Engineer: The target is D-ribose pyranase from Enterobacterales, with this sequence: MNKGHLLHPEIAHIVTQLGHFETLAIADAGLPIPLGPTRIDLALTQGVPSFRQVSEVVAAAMQIQAAHIAEEIIEHNPQAHQQLLTLIDRLSAEQGQQVEVFYVSHDHFKSLTQQTRAVIRTGECTPYANVIFTAGVTF

The starting minibinder is: QEDWDDATFQRILEALGKYRSPAAYRGILAVLERRLREAGDDEARRRRLERHIAIVRRILEELAQ

The two are predicted to dock like this:
């Protein structure tokens, strides 16, 4: 547990309850959120909190084995894409296990959010800035 | 899900070049391979995908050293 980094009690509760293979989504401000997952809306205003900020804080509080990302981020949002990959590589190094990256179409990504335990909405207004993290196990 | 033309693919590689994540390149390879399986008899599309695949495979080989 990172001391003092993840202060949001609802997110902390969900992260500690995630079992192996369960998933959590972190979303830009525009992603539609289905009714099944717990909706955690952090958006305050345009860009606040950013996708990067929320992803870094949440990912530091959980073990992650995989990330699903929309293919469209690669071409259409290279900055958010690079920031997310930097985070993923840091997680891989810290865990001693590679976090696998899966690219899916944005439509398929939206379908996968229906299966997540929660969707955390950020204030991010740049396109395709979304990720689904798959919880791993500590070994 | 539109294929990347050569200029777009080059921009993608340039954006990733400072970063050089093996996980990202494996993921991108999987996307390109899926698109190649879907290409049917479109020879120009197939040849472009094969060129892009070869580049990504070379990058992955270099990162594995």
């Amino acid at each position: 547990m990172n001391k003092g980094h993840l202060l949001h009690p609802e997110i902390a509760h969900i992260v500690t309850q995630l079992g192996h293979f369960e998933t959590l989504a972190i979303a830009d401000a525009g992603l539609p959120i289905p009714l099944g997952p717990t909706r955690i809306d952090l958006a305050l205003t345009q860009g606040v909190p950013s996708f990067r900020q929320v992803s870094e804080v949440v990912a530091a509080a959980m073990q992650i084995q995989a990330a699903h990302i929309a293919e469209e981020i690669i071409e259409h949002n290279p900055q958010a894409h690079q920031q997310l990959l930097t985070l993923i590589d840091r997680l891989s190094a810290e865990q001693g296990q590679q976090v696998e990256v899966f690219y899916v179409s944005h439509d398929h990504f939206k379908s996968l959010t229906q299966q997540t335990r929660a969707v955390i909405r950020t204030g991010e207004c740049t396109p395709y800035a979304n990720v689904i993290f798959t919880a791993g196990v500590t070994f | 899900q539109e294929d990347w033309d050569d200029a777009t693919f080059q921009r993608i590689l340039e954006a990733l070049g400072k970063y050089r994540s093996p996980a990202a390149y494996r993921g991108i390879l999987a996307v390109l391979e899926r698109r190649l399986r879907e290409a049917g008899d479109d020879e120009a599309r197939r040849r472009r995908l094969e060129r892009h695949i070869a580049i990504v495979r070379r990058i992955l080989e270099e990162l594995a050293q």

Analyst: Every structure and binding change here is a computational prediction, not an observation.

Engineer: What does A23S do to the binder?

Analyst: It underperforms in silico. Like alanine, serine only grazes the target's Q98, V99 and V101, so the hydroxyl gains nothing evident, while binder Y19 loses its packing against target L85. The starting design stays.

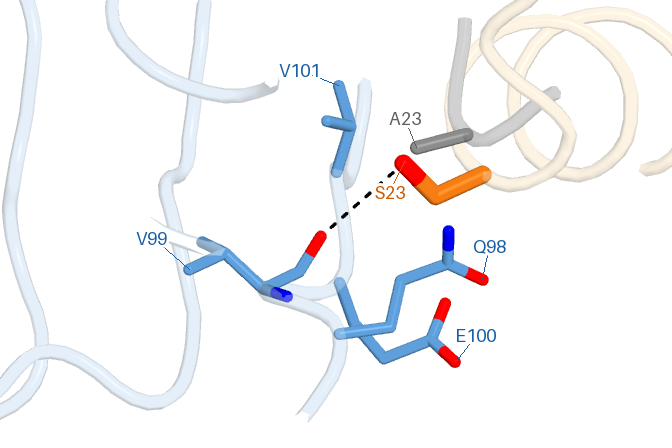
A23S beside target Q98, V99, E100 and V101, with the old side chain gray, the new one orange and target residues blue. Each close-up shows one of several predicted models, with close polar atoms joined by dashes; the text goes by what most predictions agree on, which may be fewer bonds.

Engineer: What about Q1S?

Analyst: It is expected to enhance affinity and becomes the incumbent. Glutamine at this loop position rests against target S105, whereas serine lightly touches E71 and E72. Such faint contacts hardly explain the gain.

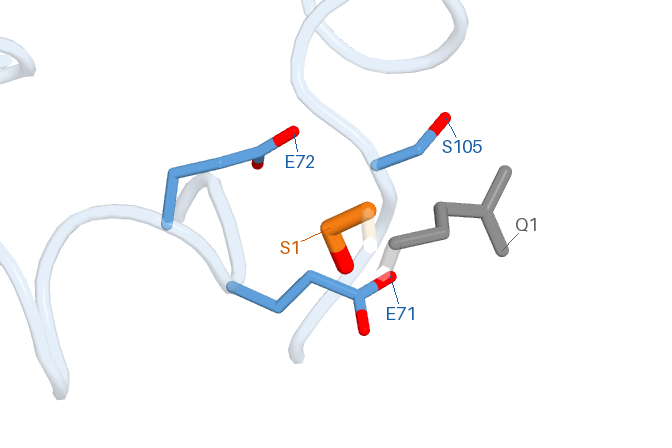
Q1S with target E71, E72 and S105.

Engineer: And S1W/L16F on top of that?

Analyst: The pair is predicted to destabilize the complex greatly and is dropped. Tryptophan packs against target E72, and phenylalanine, in the first helix, firms up leucine's light contact with H81 and L85. More contact need not mean a better fit, though neither substitution can be blamed individually.

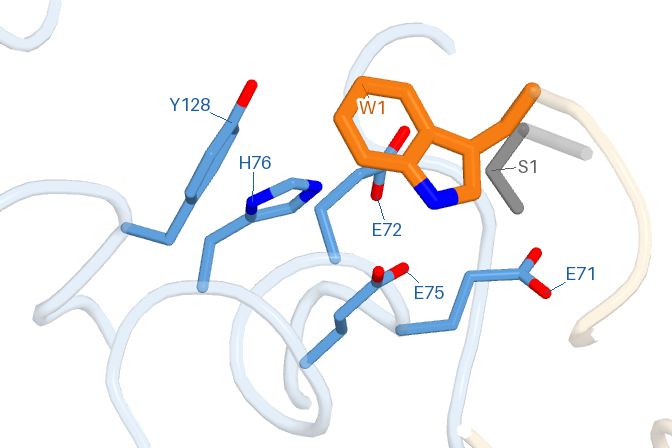
S1W with target E71, E72, E75, H76 and Y128.

Engineer: How does G27T fare?

Analyst: It underperforms badly in silico, with no reliable bound pose. This second-helix glycine lies just against target V101 and Y103, which may leave no room for a branched side chain. Glycine stays.

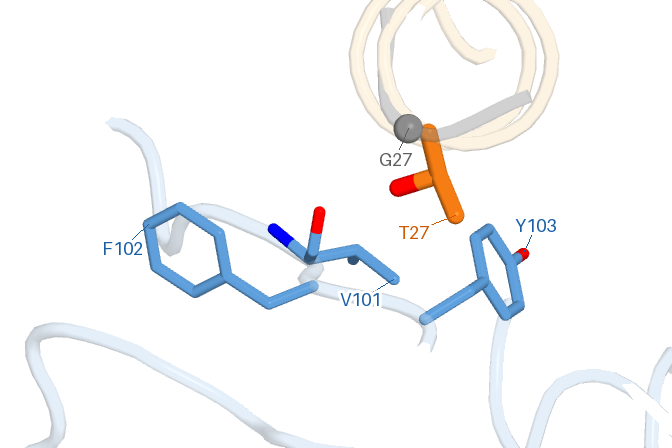
G27T laid onto the earlier pose, with target V101, F102 and Y103.

Engineer: What happens with R26L next door?

Analyst: It is expected to reduce affinity. Arginine forms a salt bridge with target E100, while leucine makes no lasting contact. The lost charge pairing is the likely cost, and R26 is kept.

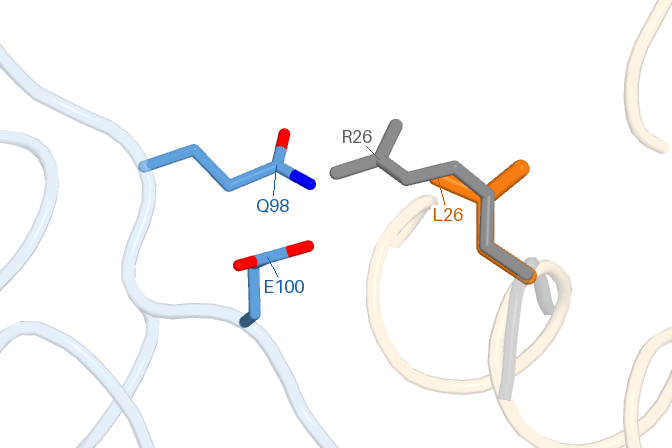
R26L with target Q98 and E100.

Engineer: And A15R/Y19F, in the first helix?

Analyst: Together they outperform the incumbent in silico and replace it. Alanine only brushes target Q82, but arginine reaches P78. Phenylalanine keeps tyrosine's packing on Q82 and adds L85 and T86. Broader coverage of this target helix may help, though the credit cannot be divided.

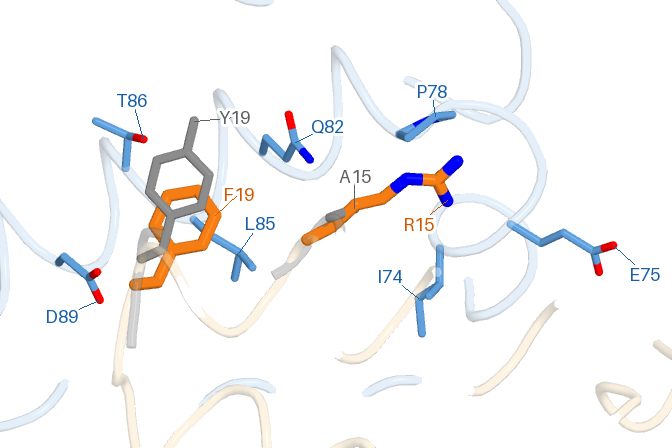
A15R/Y19F with target I74, E75, P78, Q82, L85, T86 and D89.

Engineer: What does R15Q/I28L give?

Analyst: Predicted affinity is about unchanged, so the incumbent stands. Glutamine still lies against target P78, while leucine, in the second helix, gives up isoleucine's packing on I74 and Y103, just skimming I74. The pose shifts, and binder W4 and I12 trade I74 for E75, perhaps balancing losses with gains.

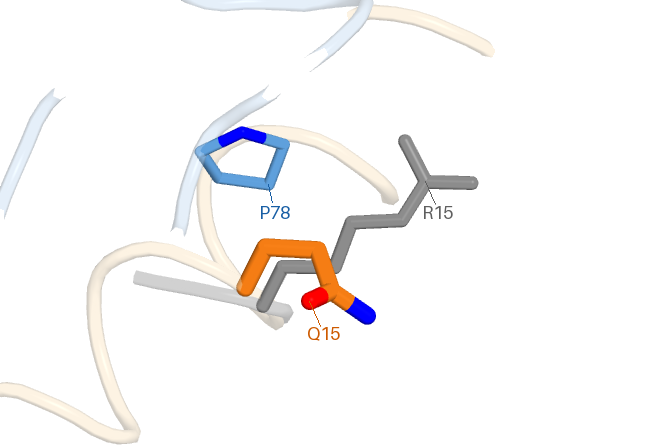
R15Q with target P78, the old binder laid onto the new pose.

Engineer: How about A23L?

Analyst: It is predicted to destabilize the complex. Leucine swaps alanine's contact with target Q98 for I88, E100 and V101, but the binder loses R26's salt bridge, F19's contact with T86 and A24's with L85. Both replacements for alanine seem to disturb nearby contacts, so it stays.

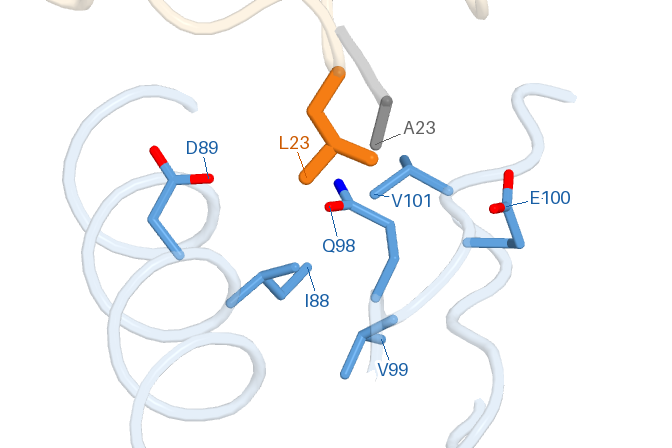
A23L with target I88, D89, Q98, V99, E100 and V101.

Engineer: What comes of S1H/I12R?

Analyst: A large drop in affinity is expected, and neither is kept. In the incumbent, S1 hydrogen-bonds to target E71; histidine has no stable contact. Arginine retains isoleucine's contact with I74 and adds salt bridges to E71 and E75, while binder T8, F19 and A23 lose packing. The new bridges apparently cannot offset the losses, or the cost of placing a charge against hydrophobic I74.

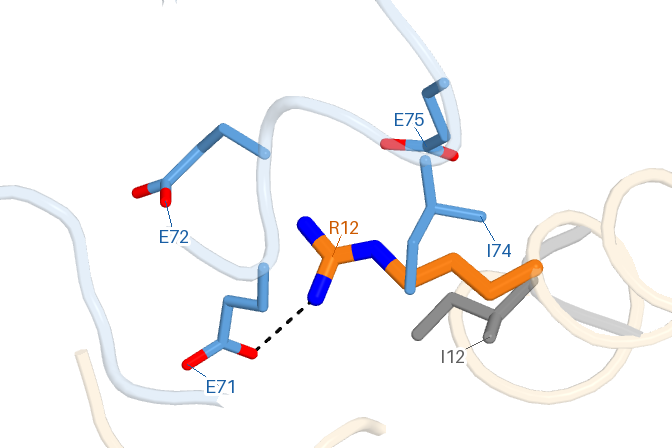
I12R with target E71, E72, I74 and E75, the old binder laid onto the new pose.

Engineer: And L16Y/F19L?

Analyst: This pair is predicted to stabilize the complex and is carried forward. Where L16 only grazes target H81 and L85, tyrosine packs against I74, P78 and H81 and hydrogen-bonds to H81 and the backbone of I74. L19 keeps only Q82. The pose shifts, with binder S21 moving its hydrogen bond from target D89 to Q82. Tyrosine looks like the contributor, but this round alone cannot show that.

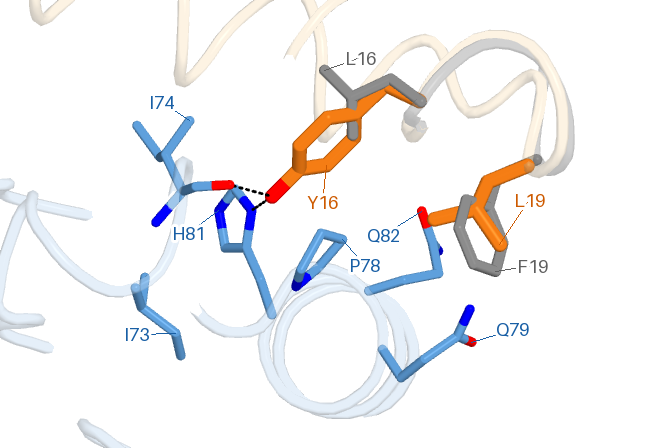
L16Y/F19L with target I73, I74, P78, Q79, H81 and Q82, the old binder laid onto the new pose.

Engineer: What about E50Q, in the third helix?

Analyst: It is neutral in silico and is not adopted. Neither side chain makes steady contact with the target, which probably explains the indifference.

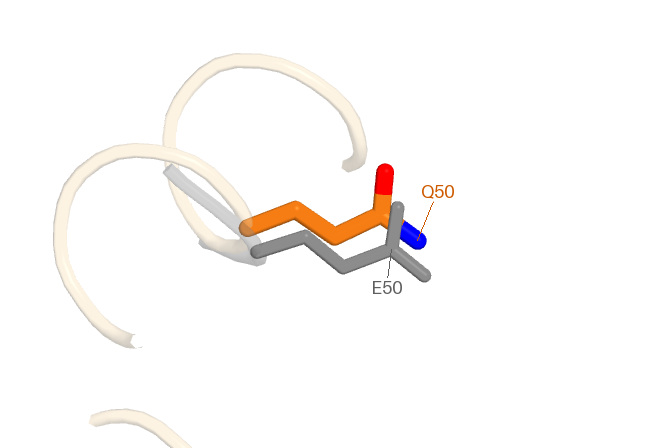
E50Q, with no target residue close enough to draw.

Engineer: How does Y16R compare?

Analyst: It is expected to reduce affinity sharply. Arginine still hydrogen-bonds to target H81 and reaches L85, but loses I74 and P78, including the backbone hydrogen bond. The pose shifts, and binder I28 leaves I74 too. Bonding to H81 alone seems insufficient, so tyrosine remains.

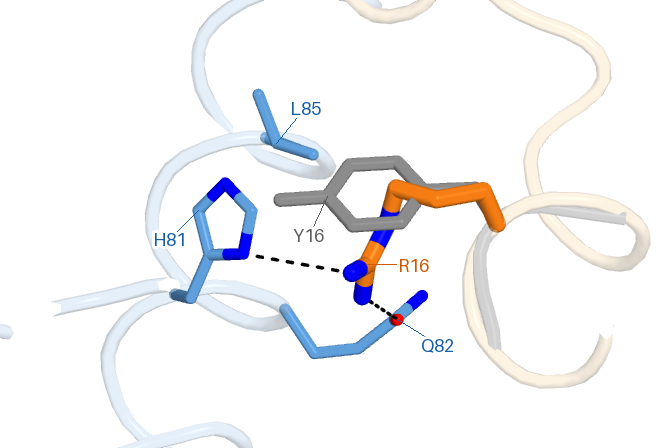
Y16R with target H81, Q82 and L85, the old binder laid onto the new pose.

Engineer: And I12V/I28E?

Analyst: The pair is predicted to be strongly destabilizing, and no trustworthy pose emerges. Both isoleucines pack against target I74. Shortening one and charging the other plausibly spoils that hydrophobic cluster, though their effects are not separated. Both isoleucines stay.

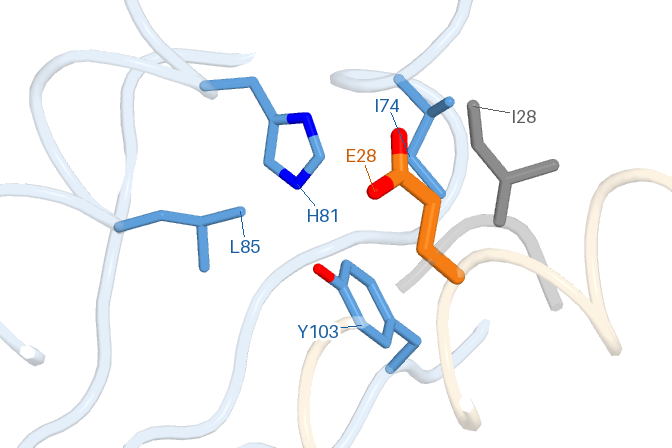
I28E with target I74, H81, L85 and Y103.

Engineer: What does I28T/R34Q do?

Analyst: It underperforms the incumbent in silico and is set aside. Threonine still contacts target I74, but glutamine loses arginine's salt bridge to E71. Binder S1 also loses packing on E71, and Y16 on H81, although R26 gains a bridge to D89. Either the lost charge or the more polar threonine could be responsible.

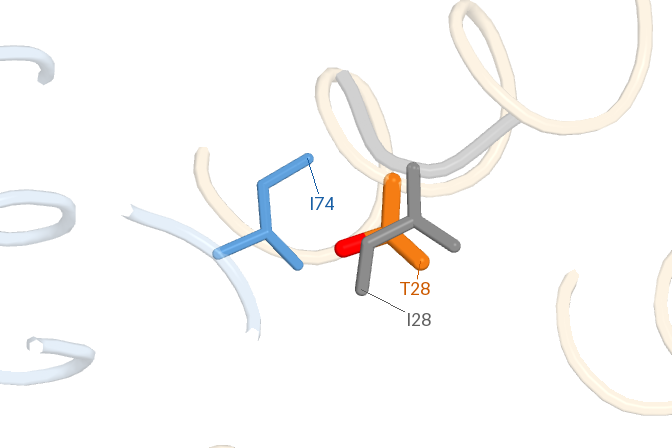
I28T with target I74.

Engineer: What if L19F restores the phenylalanine?

Analyst: That is expected to enhance affinity, giving a new incumbent. Leucine touches only target Q82, while the ring spans P78 as well. This design differs from the A15R/Y19F incumbent only by L16Y, so the earlier predicted gain can now be credited to tyrosine.

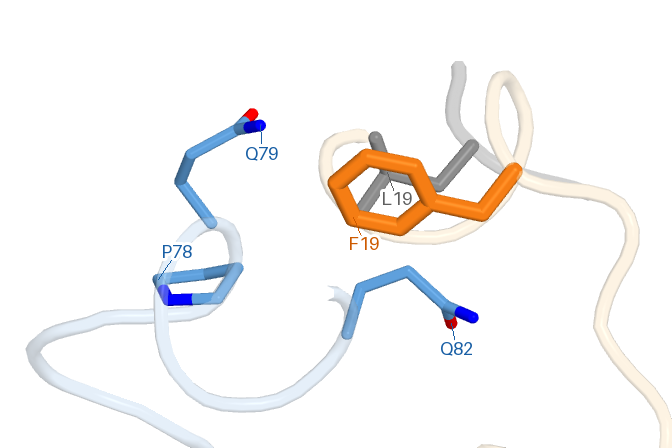
L19F with target P78, Q79 and Q82.

Engineer: And F19H/G27A?

Analyst: The prediction is a less stable complex, so both are dropped. Histidine holds target Q82 but loses P78, and binder S21 loses its hydrogen bond. Alanine presses on Y103, which glycine only skims. A more polar ring or crowding at 27 could each explain it.

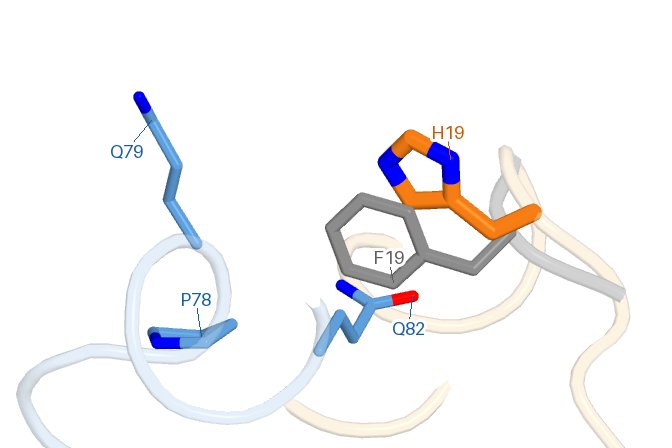
F19H with target P78, Q79 and Q82.

Engineer: How does Y16W do?

Analyst: It underperforms by a wide margin in silico, and tyrosine stays. Tryptophan packs against target I74, H81 and L85, but loses P78 and both of tyrosine's hydrogen bonds. The pose shifts, taking binder F19 off P78. Like arginine, it suggests that this site needs a ring with a well-placed hydroxyl.

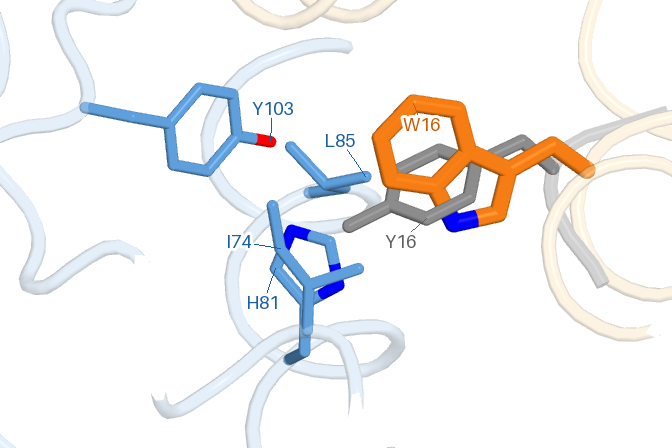
Y16W with target I74, H81, L85 and Y103, the old binder laid onto the new pose.

Engineer: And R15H?

Analyst: Expected affinity is essentially the same, and arginine is retained. Histidine lies against target P78 as arginine and glutamine do, suggesting that the contact matters more than the charge.

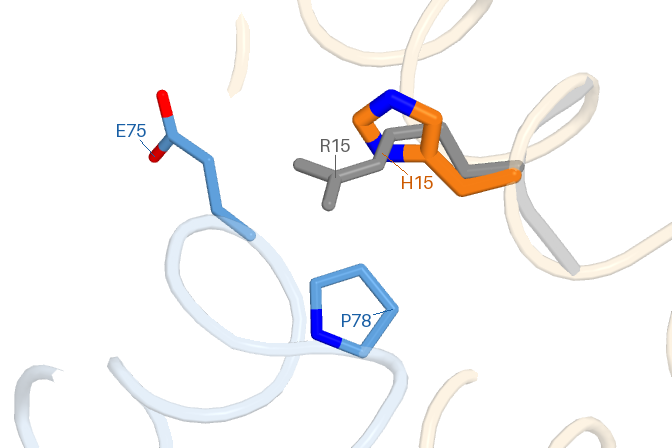
R15H with target E75 and P78.

Engineer: Which design is best overall?

Analyst: The one carrying Q1S/A15R/L16Y/Y19F, which far outperforms the start in silico and has a confidently predicted interface: SEDWDDATFQRILERYGKFRSPAAYRGILAVLERRLREAGDDEARRRRLERHIAIVRRILEELAQ

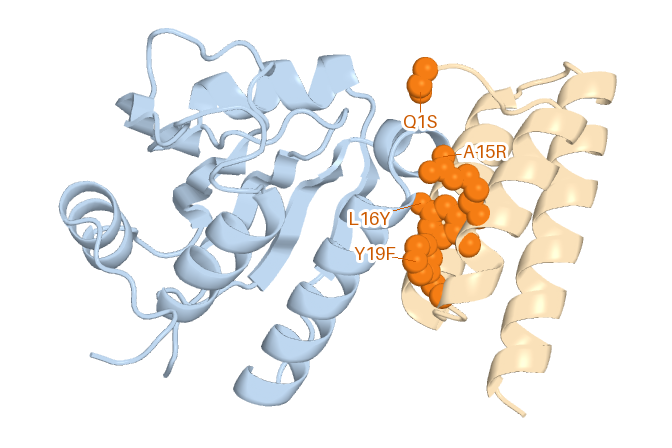
The final complex, with the target pale blue, the binder pale orange and side chains that differ from the start as orange spheres.

Engineer: So what does this target want from a binder?

Analyst: The predictions favor covering its helical surface from E71 to L85. Binder Y16 is central, packing against I74, P78 and H81 while hydrogen-bonding to H81 and the I74 backbone. Phenylalanine suits position 19, across P78 and Q82, and position 15 accepts several polar side chains that reach P78. Binder W4, I12, I28 and V31 surround target I74 with hydrophobic groups, while S1, R34 and R35 engage E71 through a hydrogen bond and salt bridges, and S21 hydrogen-bonds to Q82.

They also favor alanine at 23, glycine at 27 and arginine at 26, although its E100 bridge is absent from the final pose. They disfavor replacing Y16 and, less certainly because those substitutions came in pairs, large rings at position 1, charges at 12 or 28, and removing R34. Extra contacts appear to help only when the surrounding fit survives.